Biochemist: What surface does this 87-residue minibinder cover on its target, an archaeal pyridoxamine 5-phosphate oxidase?

The target sequence: MAKLTPEILEQMKKQKVYSVATASKDGVPNVVPVGMLIPKEDGTVWIIDNYFGKTIANMKENPRAAFYVWNPECKESWQIKGSLKVEDSGADYEAAVAFAHSIKEIFPAKHLVKMTVDEVYYVTPGDHAGKPVE

The starting binder: VDQAALRAVAEALRTSPPNKENAIKLLYAVMGIMGEDSLKHGVSDEDENYYNGLFVLAMLLEFGSENEELLVERAFALVREIVRRLQ

Predicted complex (target, then binder):
Amino acid sequence: MAKLTPEILEQMKKQKVYSVATASKDGVPNVVPVGMLIPKEDGTVWIIDNYFGKTIANMKENPRAAFYVWNPECKESWQIKGSLKVEDSGADYEAAVAFAHSIKEIFPAKHLVKMTVDEVYYVTPGDHAGKPVE
Amino acid sequence: VDQAALRAVAEALRTSPPNKENAIKLLYAVMGIMGEDSLKHGVSDEDENYYNGLFVLAMLLEFGSENEELLVERAFALVREIVRRLQ
């Protein structure tokens, strides 16, 4: 089981845009910038779909994604991989809509994509580069 | 796509001084038009790319960049291109 450690969470507070990778069922990769990527207290990550096209199609047919936690001020960086559940109704979805609208009313928040974090790796050069975070 | 909203953006594009506040307003105006349209239509790969360009420019301007003047210029250019494309 993988966790977003306090150190990772601290860096995520500073990171404004994430490059989120997905793939079609046939393995065609896609990557998009995502601003509404929010770690939750239960250890999941919420991704809010404001204007996904190929990205949401990939998430539905191949429910896996990855992103990096990295910015110019990081001393350490990580690769985060997880499994996805796409929602468009329910209490969590309504909370995600409220969050998106609190930033700007124009955001349609068409889906809430919930990620269960499956794997976390160190990616900064050094003795533990490429190794799983325990 | 809401053509009346696009015409309003085109007018704002012509009349707005090129500064950070106006650039951000124009970027979000186009994002809003595209977002509203996406409630009724699918999002093509090409339009997803255009939207992401608007978003990244807005983020760079909102959260500070040493290249503000260049980013403002590029925001106006991108908005102009997308308005032309969507009309």

Structural biologist: Mostly loops, with some strand and helix, where lysines surround nonpolar and aromatic residues. The binder's second and third helices lie against it. All structures and outcomes here are computed, with no experimental backing.

Biochemist: Each step modifies the parent sequence, the best design so far. What's the predicted outcome of M to W at position 31, L to F at 39 and F to Y at 55?

Structural biologist: M31 grazes target F107, L39 rests on target P108 and K110, and F55 covers target V17 and P33 through G35. A large predicted reduction follows, with no reliable placement. Extra bulk may crowd the interface.

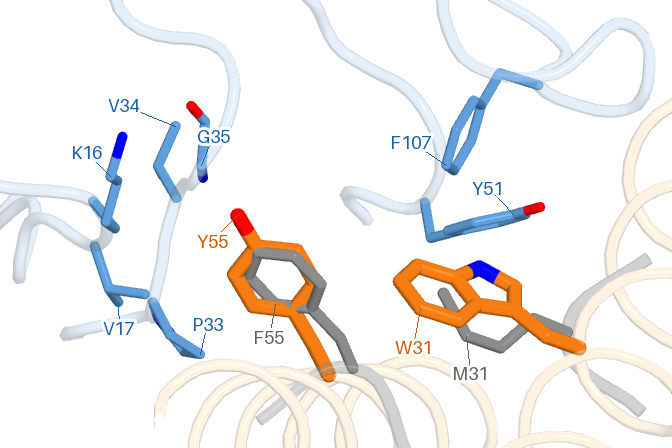
Replacements at 31 and 55 near target V17, P33 and F107, with old side chains gray, new ones orange and target residues blue. In every panel, a dashed line is a polar contact in that particular model; the text follows the consensus of the predictions, so the two can differ.

Biochemist: Would you expect E to S at position 48 and N to F at 52 to help engagement?

Structural biologist: E48 hydrogen-bonds to target T55 and the backbone of G53 and K54, while N52 touches target P33. No, they should hinder it severely, leaving the docking uncertain. Serine is probably too short for those bonds.

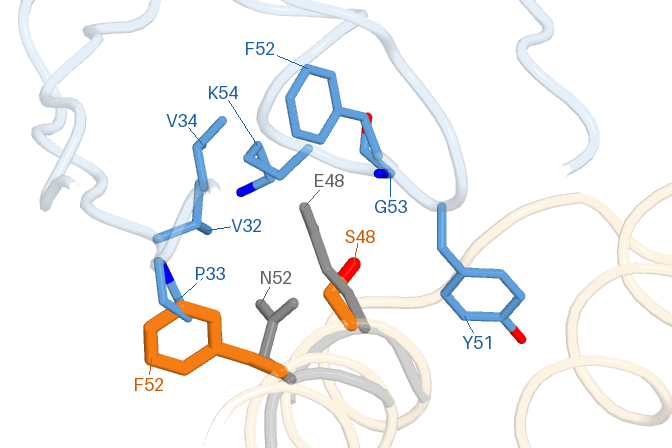
Replacements at 48 and 52, overlaid on the parent's pose, near target P33, G53 and K54.

Biochemist: Are Y to L at position 28 and E to D at 48 tolerated?

Structural biologist: Y28 lies against target K104 and I106, and E48 makes those hydrogen bonds. No, predicted affinity falls sharply, without a dependable pose. Aspartate keeps the charge but shortens the reach, though losing the ring could matter equally.

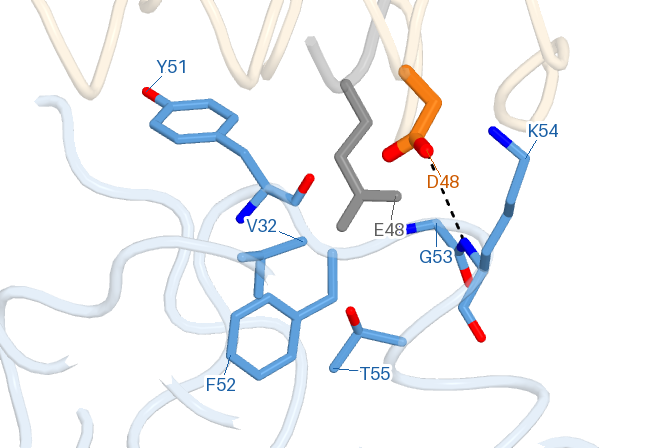
E to D at position 48, near target G53, K54 and T55.

Biochemist: Can Y to W at position 28 and S to Q at 38 be regarded as beneficial?

Structural biologist: Y28 meets target K104 and I106, while S38 touches target Y51 and hydrogen-bonds to K110. No, the pair is predicted to be very detrimental, with no convincing complex. Either larger residue might not fit.

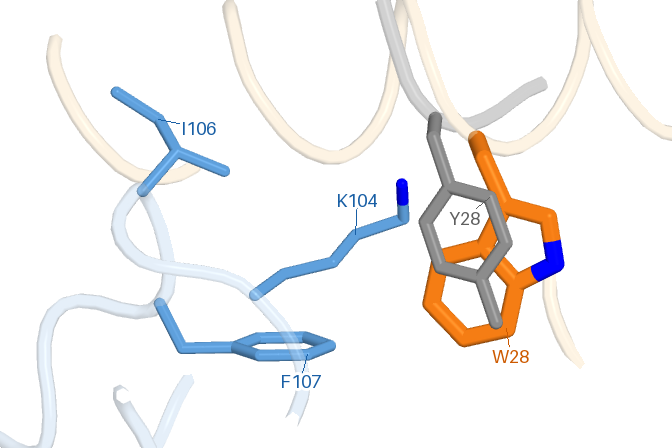
Y to W at position 28, near target K104 and I106.

Biochemist: What comes of Y to M at position 28, D to S at 45 and F to Y at 63?

Structural biologist: The originals contact target K104 and I106, K54, and K16, respectively. A steep predicted reduction, with the binder's position unresolved. Methionine may match tyrosine's flat packing surface poorly, but the replacements cannot be separated.

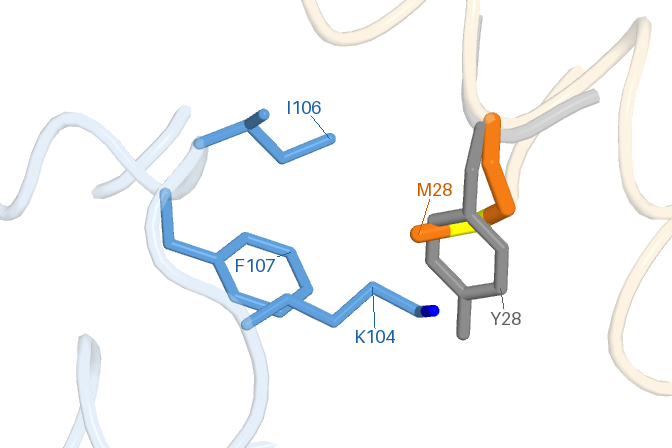
Y to M at position 28, near target K104 and I106.

Biochemist: Should Y to D at position 28, S to W at 38 and F to Y at 55 help?

Structural biologist: Y28 and S38 adjoin target K104 and K110, and F55 covers the patch around target P33. No, engagement should suffer badly, and no trustworthy pose emerges. Lost packing, added bulk or a buried hydroxyl could each contribute.

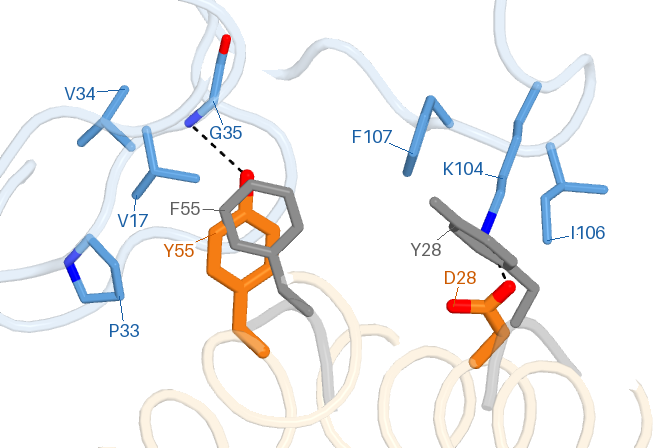
Replacements at 28 and 55, near target V17, P33, K104 and I106.

Biochemist: Does affinity survive S to D at position 38 and D to E at 45?

Structural biologist: S38 bonds to target K110, and D45 leans on target K54. No, much predicted affinity is lost, along with any clear placement. Acids suit lysines in principle, so geometry may matter more here.

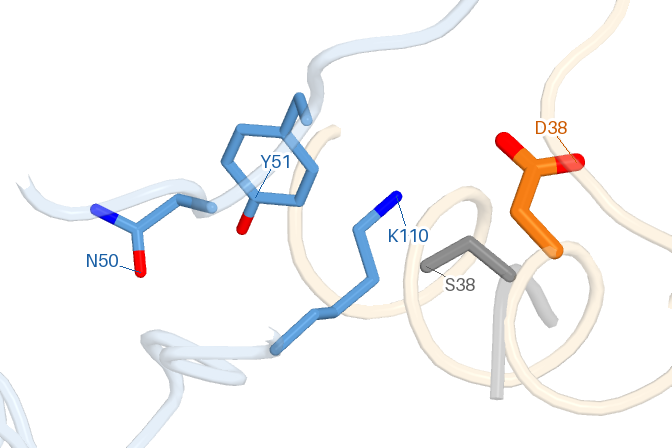
S to D at position 38, near target Y51 and K110.

Biochemist: Are D to I at position 47 and E to F at 62 beneficial?

Structural biologist: D47 only brushes target Y51, and E62 has no persistent partner. No, they are strongly detrimental in the prediction, which finds no reliable arrangement. Such sparse contacts don't explain why.

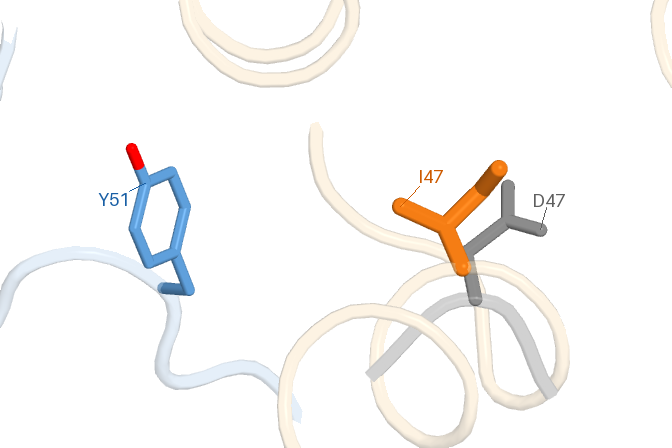
D to I at position 47, near target Y51.

Biochemist: What's the outcome of N to D at position 49 and Y to W at 51?

Structural biologist: N49 has no lasting contact, and the binder's Y51 meets the target's Y51. A predicted improvement, so this becomes the parent sequence. D49 forms a salt bridge with target K54, while W51 reaches both target Y51 and F107. Charge pairing and the broader ring may each help.

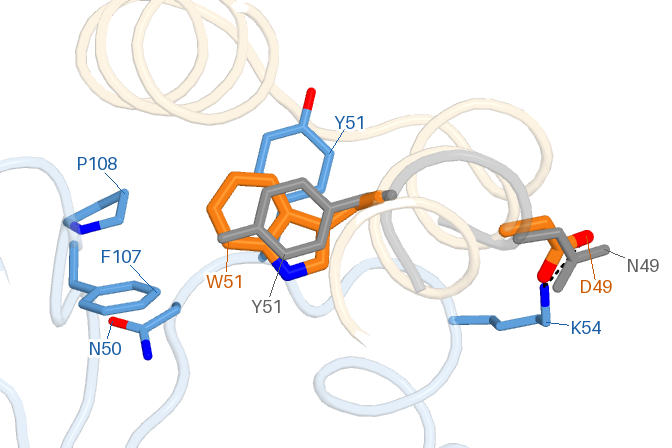
Replacements at 49 and 51, near target Y51, K54 and F107.

Biochemist: Would you expect L to K at position 39 and W to Y at 51 to help?

Structural biologist: L39 now just skims target P108 and K110, and W51 spans target Y51 and F107. No, predicted engagement seems unaffected, so the parent stays. K39 packs against target P108, while tyrosine keeps only target Y51. The F107 contact looks dispensable, unless the replacements offset each other.

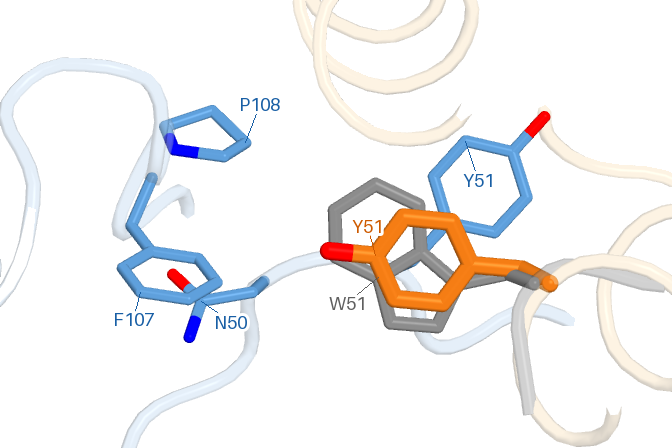
W to Y at position 51, near target Y51 and F107.

Biochemist: Are G to V at position 35 and M to F at 59 tolerated?

Structural biologist: G35 lightly touches target Y51 and P108, and M59 sits on target V17. No, predicted affinity drops heavily and the docking becomes doubtful. Branched valine or rigid phenylalanine may lack room.

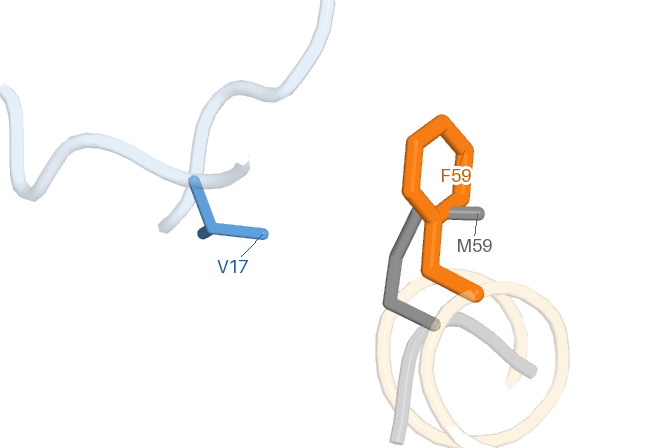
M to F at position 59, beside target V17.

Biochemist: Can E to K at position 48, D to A at 49 and F to M at 55 count as beneficial?

Structural biologist: E48 bonds to target G53 through T55, D49 pairs with target K54, and F55 covers target V17, V34 and G35. No, the model finds them highly detrimental, with no settled pose. Removing two acids and adding a lysine beside target K54 plausibly turns attraction into repulsion.

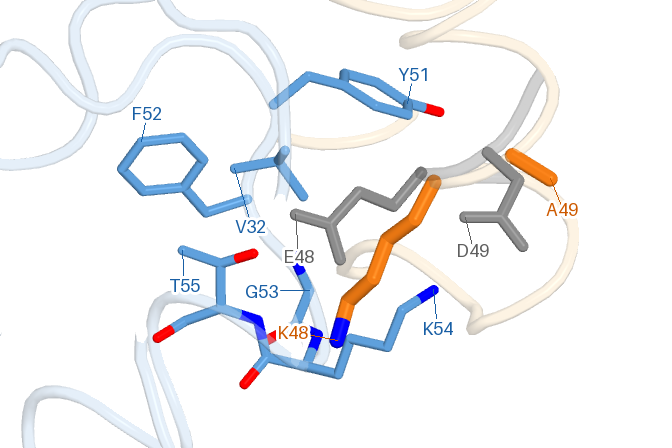
Replacements at 48 and 49, overlaid on the parent's pose, near target G53, K54 and T55.

Biochemist: What follows from E to A at position 62 and F to Y at 63?

Structural biologist: E62 now grazes target K104, and F63 lies along target K16. A large predicted reduction, with no credible placement. These modest contacts offer little explanation, although both variants lacking E62 fare badly.

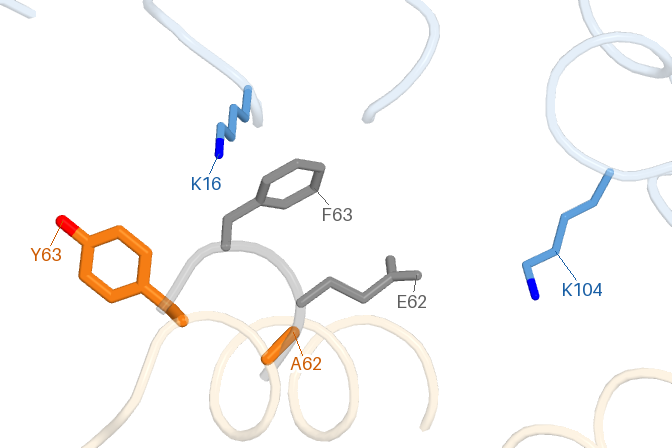
Replacements at 62 and 63, near target K16 and K104.

Biochemist: Should W to Y at position 51 and F to S at 63 help?

Structural biologist: W51 contacts target Y51 and F107, and F63 contacts target K16. No, modelled engagement is about the same, and the parent stays. Tyrosine retains target Y51, serine hardly reaches K16, and D49's salt bridge disappears. Apparently neither that bridge nor a ring at 63 is essential.

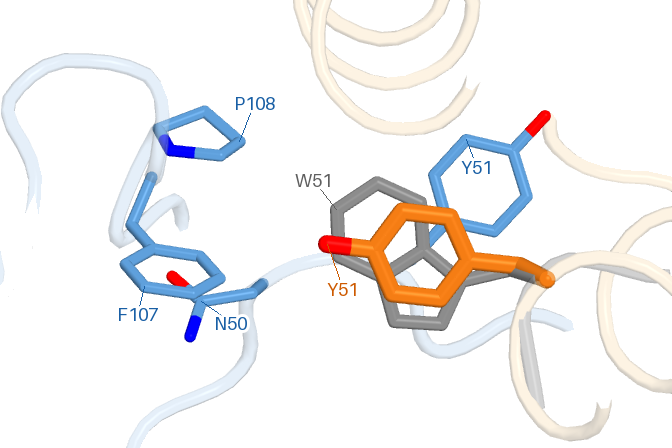
W to Y at position 51, near target Y51 and F107.

Biochemist: Is W to Y at position 51 tolerated with M to E at 59?

Structural biologist: W51 lies on the two target rings, and M59 on target V17. No, predicted affinity falls greatly. Tyrosine still meets target Y51 and E59 meets V17, but F63 loses target K16. Since tyrosine was tolerated twice, the likelier cause is a charge against nonpolar valine.

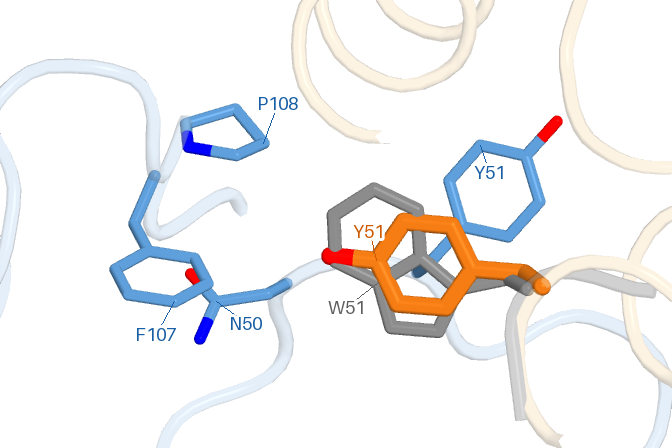
W to Y at position 51, beside target Y51 and F107.

Biochemist: Are N to T at position 19, F to D at 63 and I to V at 82 beneficial?

Structural biologist: N19, in a loop, and I82, in the fourth helix, have no regular target contact, while F63 rests on target K16. Yes, they are predicted to be beneficial, and all enter the parent sequence. D63 forms a salt bridge with K16, though F55 loses target V17. The charge pair is a plausible cause, but T19 and V82, still without contacts, might act through the fold.

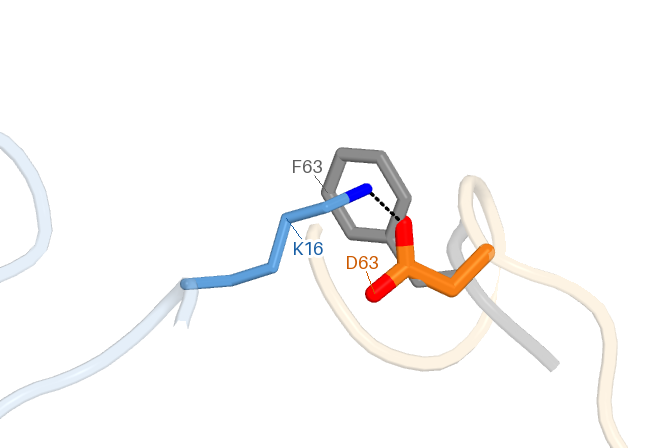
F to D at position 63, beside target K16.

Biochemist: What's the outcome of V to L at position 30, E to K at 36 and D to A at 45?

Structural biologist: Only D45 consistently meets the target, through packing and a backbone hydrogen bond with K54. No meaningful predicted shift, so the parent stays. A45 keeps the packing, L39 gains target P108, and L30 and K36 make no contact. The acid at 45 seems optional.

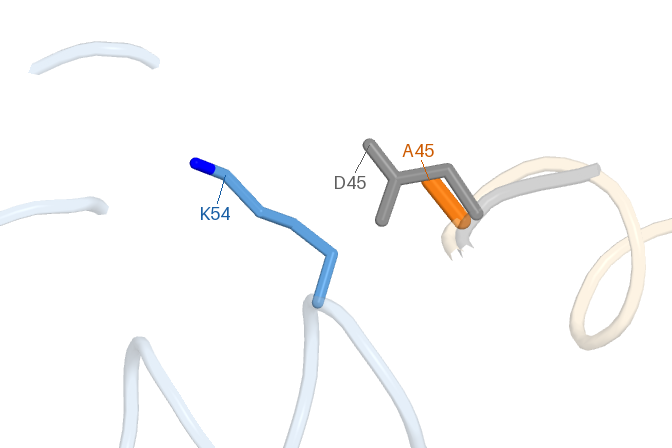
D to A at position 45, beside target K54.

Biochemist: Would you expect E to K at position 36 and L to Q at 60 to help?

Structural biologist: Neither original holds onto the target. No, predicted engagement seems unaffected, and neither replacement is kept. The new residues also lack partners, probably explaining the indifference.

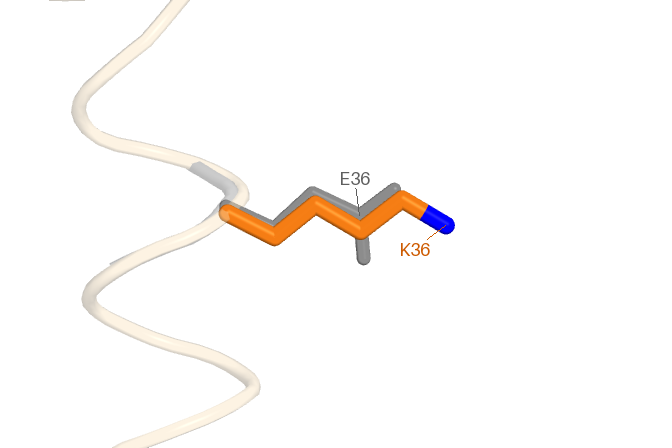
E to K at position 36, with no target residue nearby.

Biochemist: Are V to M at position 1 and A to E at 4 tolerated?

Structural biologist: Both lie at the binder's N-terminus, off the interface. Yes, with predicted affinity essentially unchanged, so the parent stays. Neither new side chain engages the target, presumably being too distant.

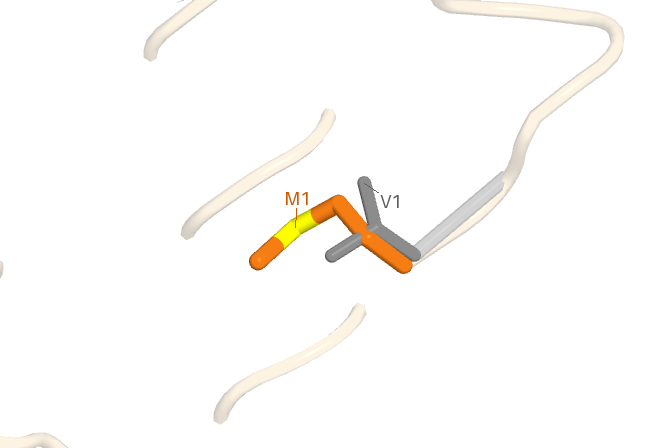
V to M at position 1, with no target residue nearby.

Biochemist: Which design is best overall?

Structural biologist: The one carrying T19, D49, W51, D63 and V82. Its predicted interface is confident and far better than the starting one.

Its sequence: VDQAALRAVAEALRTSPPTKENAIKLLYAVMGIMGEDSLKHGVSDEDEDYWNGLFVLAMLLEDGSENEELLVERAFALVREVVRRLQ

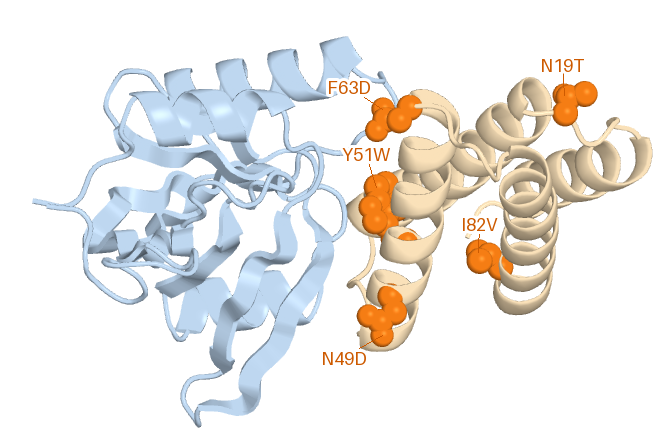
The final complex, with the target pale blue, the binder pale orange and changed side chains as orange spheres.

Biochemist: So what does this target want from a binder?

Structural biologist: The predictions favor well-placed acids around a snug, largely nonpolar center. On the binder, that means E48 bonding to target G53 through T55, D49 facing target K54, and D63 facing target K16. They favor tryptophan or tyrosine at 51 against target Y51, F55 over target G35, and M59 on target V17. Binder M34 and V43 also pack against target Y51, N52 and V56 against P33, Y28 against K104, and small S38 bonds to K110.

They discourage shortening or reversing the charge of E48, charging position 59, replacing Y28, F55 or E62, and adding bulk at 35 or 38. Because every step combines replacements, these individual preferences remain inferences.